# Editing a nanobody against TonB

This site on TonB, a protein from Pseudomonadota, mixes small hydrophobic side chains with exposed charges across helices, strands and loops. A binder has to cover the valines and alanines while keeping the neighboring charged groups paired or in water.

The target sequence is: MQHAFHRALNVAAIAAAMALSQPVFAGNPIKRVDPVYPAEAARAGTTGYVEVEYSVGPDGKVTDVSVVDAKPGRVFVAAAVKAVKQWEFAPGESHGKVKLEFKL

The starting nanobody, 122 residues long, is: QVQLQESGGGLVQAGGSLRLSCAVSGSIFRLDFMDWYRQAPGKQRELVASLLLETIAIYADSVKGRFTITRDNAKNTVYLQMNSLKPEDTAVYYCHAEREIDEDSDDTEDYWGQGTQVTVSS

A model of the two together, with the target as the first chain:
């Protein structure tokens, strides 16, 4: 065990704890759900994006989602968040960031 | 029936602060969005801040870093803390709520308050 691991454990605890004290970035989801394009936006020809950050729990499921940016306004936010909350990843705690494009 | 009542508006000098309150009453099952909109004279109503599922905040670029939307579930009240106010923030501010969009449907129901005037003087 390297000295860096011991220092991380002394602040927050032990060796597997390097993963506990530092972020692990998620790879691609193993289950991806596409956002449902909001019907009103589709009718109006509105396009945009939502950029989200999320946490992945030990079971590979998304636990927390936050919005980094979204355009226009909140038009696509509910669709994006609803989709990302259904994503699944390989087991192990991690974090990720994704920009979801809404194009017709 | 959901009812929204805004309060906390008023006159404030540039650089000052105000906190708007939106009390939610009536029969409430689940509200997906709680929002603050504003409308200045001669302009279209615009979204200022939004709170999705009680935790996920979204802000207009013009207010990021100055305004904070929060919710007190015990009081069924949503707040808009407005700091570093500028004359261009002068508007009627409206509380808005939107009920859950079904996974199989885009149907929504929305509710509006009557508005509260915010005036920021130079």
């Amino acid at each position: 065990m390297q000295h860096a691991f011991h220092r991380a454990l002394n602040v927050a605890a032990i060796a597997a704890a390097m993963a506990l004290s530092q972020p692990v970035f998620a790879g691609n989801p193993i289950k991806r759900v596409d956002p449902v394009y909001p019907a009103e936006a589709a009718r109006a020809g509105t396009t945009g994006y939502v950029e989200v950050e999320y946490s992945v729990g030990p079971d590979g499921k998304v636990t927390d989602v936050s919005v980094v940016d979204a355009k226009p306004g909140r038009v696509f936010v509910a669709a994006a968040v609803k989709a990302v909350k259904q994503w699944e990843f390989a087991p192990g705690e991690s974090h990720g960031k994704v920009k979801l494009e809404f194009k017709l | 029936q959901v009812q929204l009542q805004e309060s906390g508006g008023g006159l404030v000098q540039a650089g000052g602060s105000l906190r708007l309150s939106c009390a939610v009453s009536g029969s409430i099952f689940r509200l997906d969005f709680m929002d603050w909109y504003r409308q200045a004279p001669g302009k279209q109503r615009e979204l200022v801040a939004s709170l999705l599922l009680e935790t996920i905040a979204i802000y207009a670029d013009s207010v990021k870093g100055r305004f904070t939307i929060t919710r007190d579930n015990a009081k069924n009240t949503v707040y808009l803390q407005m700091n570093s106010l500028k004359p261009e923030d002068t508007a009627v501010y409206y509380c808005h709520a939107e009920r859950e969009i079904d996974e199989d449907s885009d149907d929504t129901e929305d509710y509006w308050g009557q508005g509260t005037q915010v005036t920021v003087s130079s």

Numbering is sequential along each chain and follows no antibody scheme. All structures and binding effects here are computed estimates that await experimental testing. Each mutant is made from the running best and compared with it.

## D35S

Binder D35, in CDR1, lies against target R74 and forms a salt bridge with it. D35S is strongly disfavored by the calculation, which cannot place the mutant reliably. Neutral serine probably leaves the arginine's charge poorly compensated.

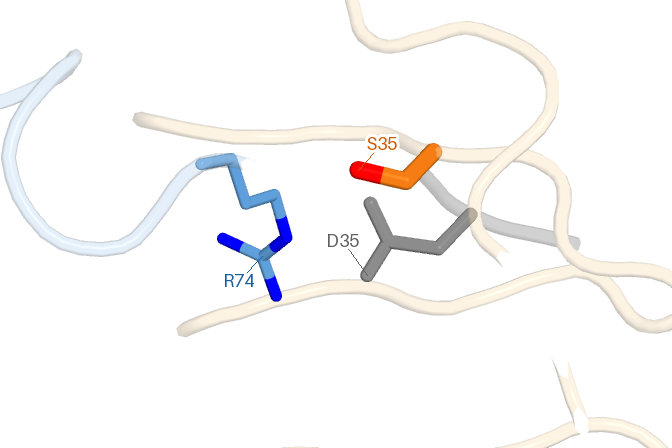
D35S beside target R74, with the old side chain gray, the new one orange and the target blue. In every panel, a dashed line is a polar contact in that particular model; the text follows the consensus of the predictions, so the two can differ.

## E103P + D110H

Neither of these CDR3 residues touches the target consistently. The mutant performs about as well as the running best in silico. The new side chains also lack steady contacts, while binder D35 loses its packing on target R74 and binder K64 its salt bridge to target D69.

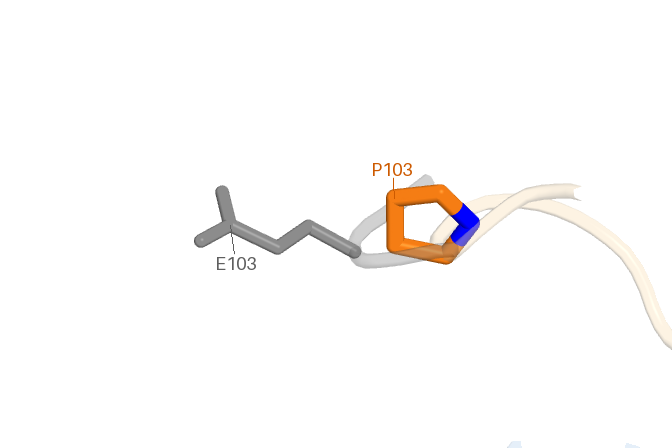
E103P, with the old binder laid onto the new pose and no target residue close enough to draw.

## D106G

Binder D106, in CDR3, rests on target A39. With glycine there, the modelled interaction is essentially unchanged. The contact disappears, so it probably contributes little.

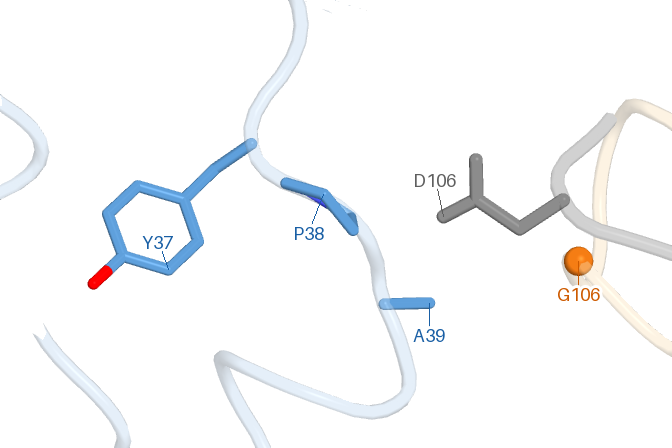
D106G near target Y37, P38 and A39.

## L53K + E103D

Binder L53, in CDR2, grazes target K85, and binder E103 has no regular partner. The pair underperforms in silico and yields no dependable pose. Repulsion between the two lysines is plausible, but the edits are not tested separately.

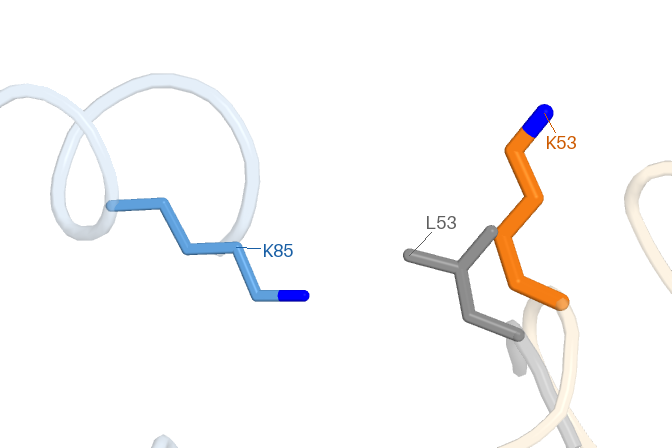
L53K near target K85.

## S50Y

Binder S50, in CDR2, hydrogen-bonds to target R74. Tyrosine makes the modelled interaction much weaker, and the binding geometry becomes uncertain. The ring probably crowds the space the arginine needs.

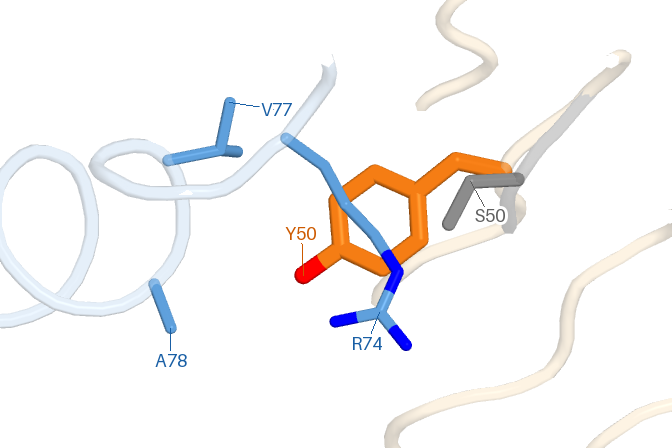
S50Y laid onto the earlier design's pose, with target R74, V77 and A78.

## I58V + T108K

Binder I58, in CDR2, packs against target V67 and V77, whereas T108, in CDR3, makes no lasting contact. This mutant is favored by the calculation and becomes the running best. V58 keeps both hydrophobic partners, and K108 gains a salt bridge to target E40. The new charge pair may help, though neither edit can be credited alone.

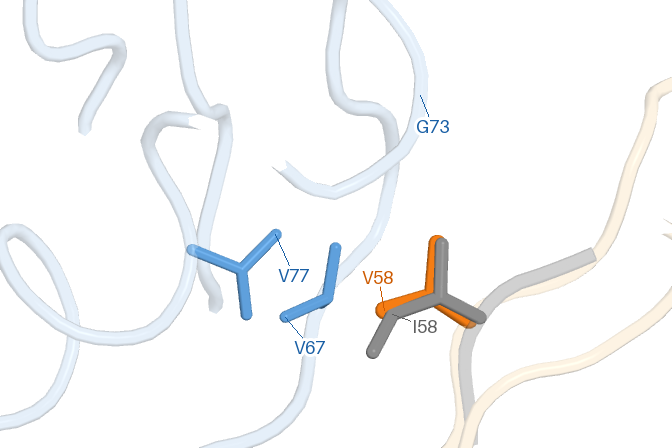
I58V with target V67, G73 and V77.

## I56F

In the running best, binder I56 of CDR2 touches target V81. Phenylalanine underperforms in silico. The pose shifts and the ring lies along target V67, V68 and D69. Binder F33, L52 and V58 gain contacts, but D35 and S50 lose packing on target R74, as L47 does on target G73. The larger side chain seems to pull the binder out of register.

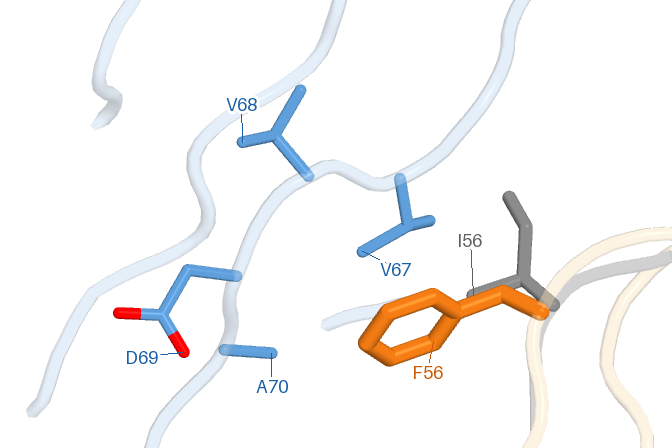
I56F with target V67, V68, D69 and A70, the old binder laid onto the new pose.

## D104M

Binder D104, in CDR3, only brushes target V36. The calculation shows no real preference between aspartate and methionine. M104 finds no steady partner, so its hydrophobic surface apparently goes unused.

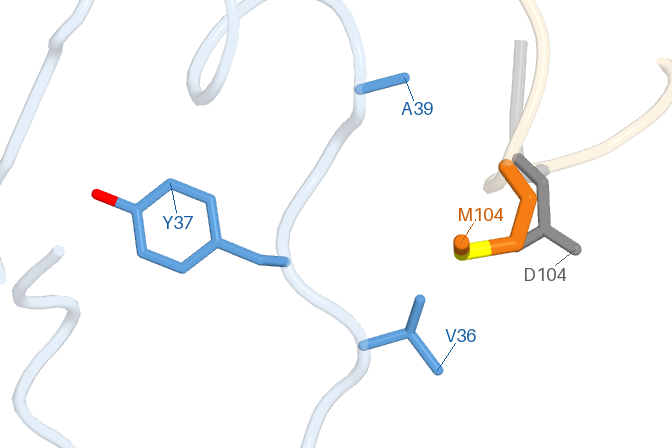
D104M near target V36, Y37 and A39.

## E103Y

Binder E103 now packs against target K82 and forms a salt bridge with it. The modelled interaction gets weaker with tyrosine. The ring only skims target A78 and K82, probably too little to replace the charge pair.

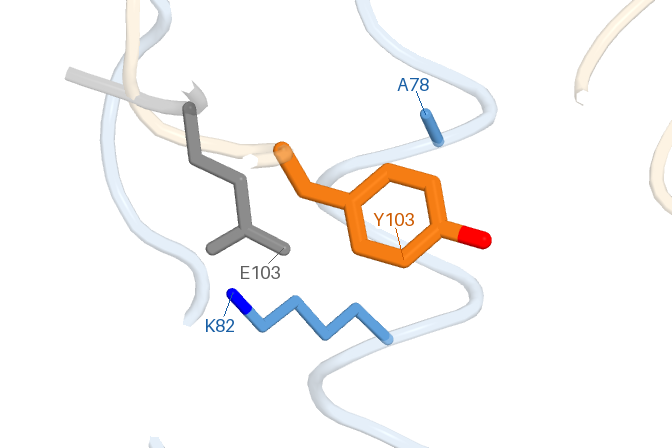
E103Y with target A78 and K82.

## S105T

Binder S105, in CDR3, has no consistent contact with the target. S105T outperforms the running best in silico and is carried forward. Threonine makes no steady contact either, and binder D106 loses a salt bridge to target R43. The contacts do not explain the gain.

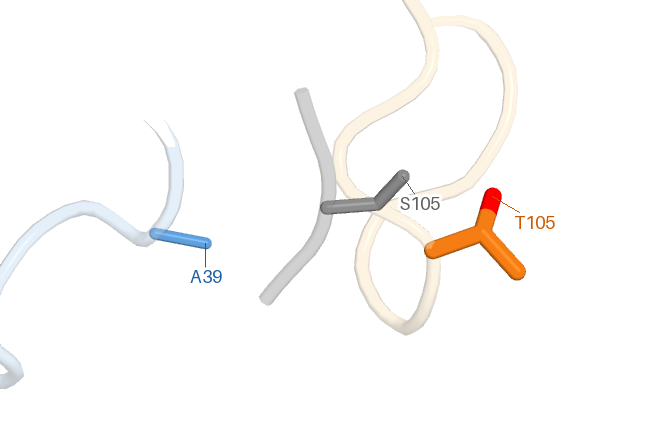
S105T near target A39.

## L52W

Binder L52, in CDR2, covers the helical patch of target V77, A78 and V81. Tryptophan is heavily disfavored by the calculation. The pose moves, W52 lands on target G73, R74 and V77, and binder L53 takes up contacts with target V77 and V81. Binder F33, D35 and L47 lose packing on target A78, R74 and G73, respectively. The double ring is probably too bulky for the original fit.

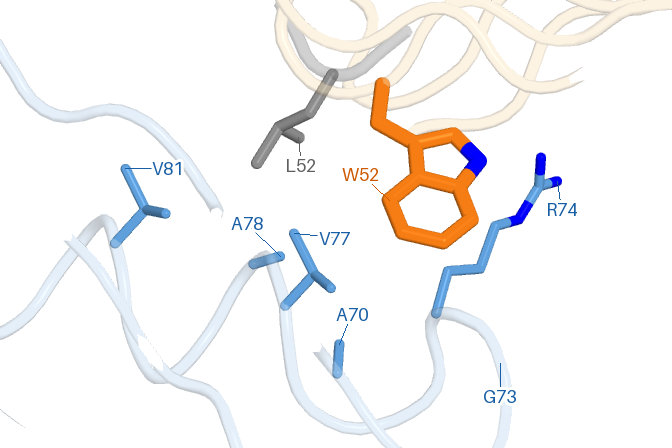
L52W with target A70, G73, R74, V77, A78 and V81.

## F33I + S50R

Binder F33, in CDR1, lies on target R74 and A78, while binder S50 now touches R74 only lightly. The mutant underperforms badly in silico, with no trustworthy pose. It removes an aromatic face and adds a bulky positive group beside the target arginine, and either change could be responsible.

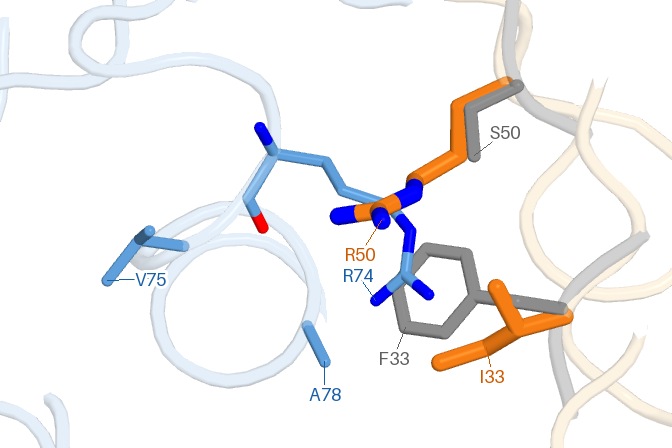
F33I + S50R laid onto the earlier design's pose, with target R74, V75 and A78.

## L52Y

Binder L52 still sits on target V77, A78 and V81. With tyrosine, the modelled interaction gets much stronger, and this mutant becomes the running best. Y52 touches the same three residues. A single flat ring probably covers them more fully than leucine while avoiding the bulk of tryptophan.

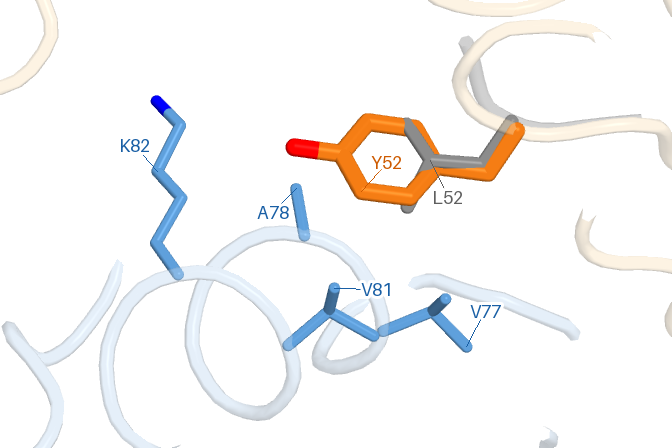
L52Y with target V77, A78, V81 and K82.

## F33D

Binder F33 continues to pack against target R74 and A78. The calculation strongly disfavors aspartate and settles on no clear pose. Although a carboxylate could pair with arginine, this position appears to need the ring's broad nonpolar face.

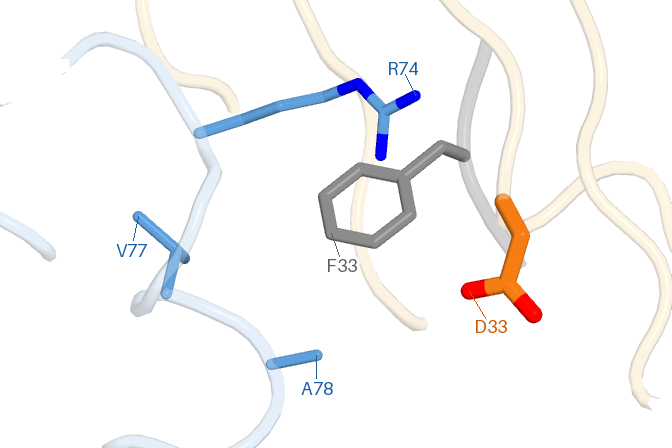
F33D with target R74, V77 and A78.

## E103Y with T105 and Y52 present

Binder E103 retains its packing and salt bridge with target K82. This time, tyrosine leaves the modelled interaction about the same. Y103 packs on target V36, A79 and K82 and hydrogen-bonds to the V36 backbone. These contacts, absent or slight in the earlier E103Y mutant, may offset the lost salt bridge. The running best keeps E103.

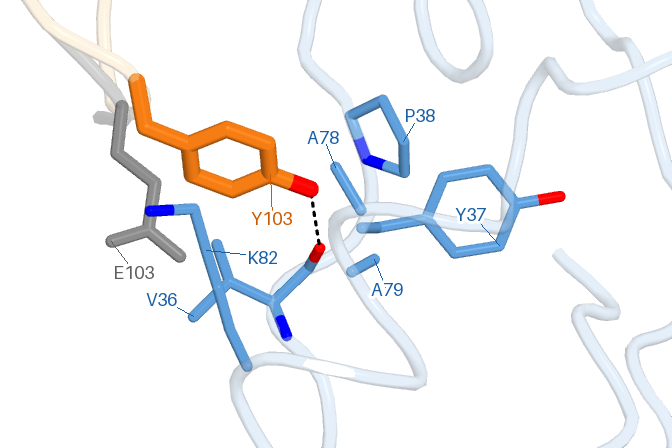
E103Y with target V36, Y37, P38, A78, A79 and K82.

## A57T

Binder A57, in CDR2, makes marginal contact with target V67. Threonine is neither favored nor disfavored by the calculation. Its contact is just as faint, suggesting a peripheral position.

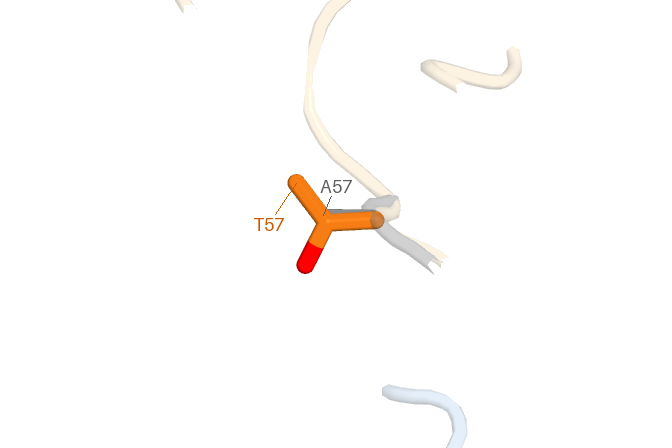
A57T, with no target residue close enough to draw.

## Y52D

Binder Y52 spans target V77, A78 and V81. Aspartate makes the modelled interaction far weaker and holds no steady contact. Binder S50 gains a hydrogen bond to target R74, and binder E54 a salt bridge to target K85. However, binder F33 and L47 lose packing on target A78 and R74, respectively, and binder E100 loses its salt bridge to target K82. A short, charged side chain probably leaves the hydrophobic patch uncovered.

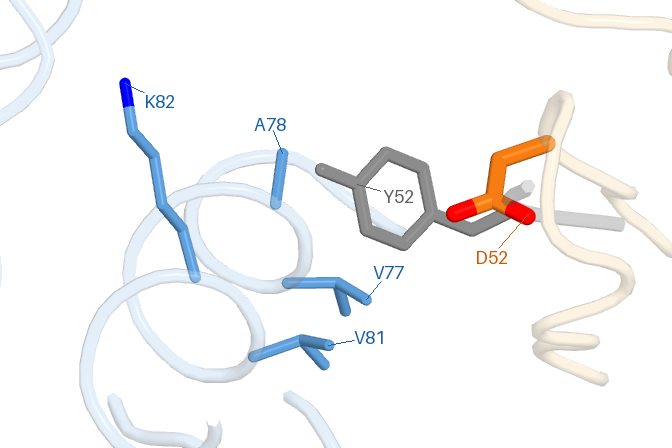
Y52D with target V77, A78, V81 and K82.

## The overall best design

The best design carries L52Y + I58V + S105T + T108K. It far outperforms the start in silico, and its interface is predicted with confidence.

Its sequence is: QVQLQESGGGLVQAGGSLRLSCAVSGSIFRLDFMDWYRQAPGKQRELVASLYLETIAVYADSVKGRFTITRDNAKNTVYLQMNSLKPEDTAVYYCHAEREIDEDTDDKEDYWGQGTQVTVSS

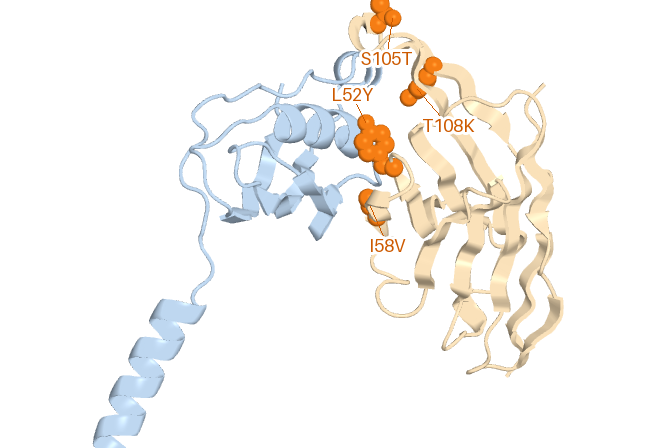
The final complex, with the target pale blue, the binder pale orange and the side chains that differ from the start as orange spheres.

## What the target wants from a binder

The predictions favor enclosing target R74 with an aromatic ring at binder position 33, acids at 35 and 98, framework L47 and a small residue at 50. On target V77, A78 and V81, they favor tyrosine at binder position 52. Compact aliphatic residues, binder I56 and V58, extend this hydrophobic cover to target V67.

Around this core, binder E100 and E103 pair with target K82, and framework D61 and K64 pair with target K71 and D69, respectively. Binder positions 57, 104 and 106 tolerate the edits tried. The salt bridge from binder K108 to target E40 is not among the final contacts, so its importance is uncertain.

The predictions argue against removing the charge at binder position 35, placing aspartate at 33 or 52, and adding excess bulk, such as tyrosine at 50, tryptophan at 52 or phenylalanine at 56.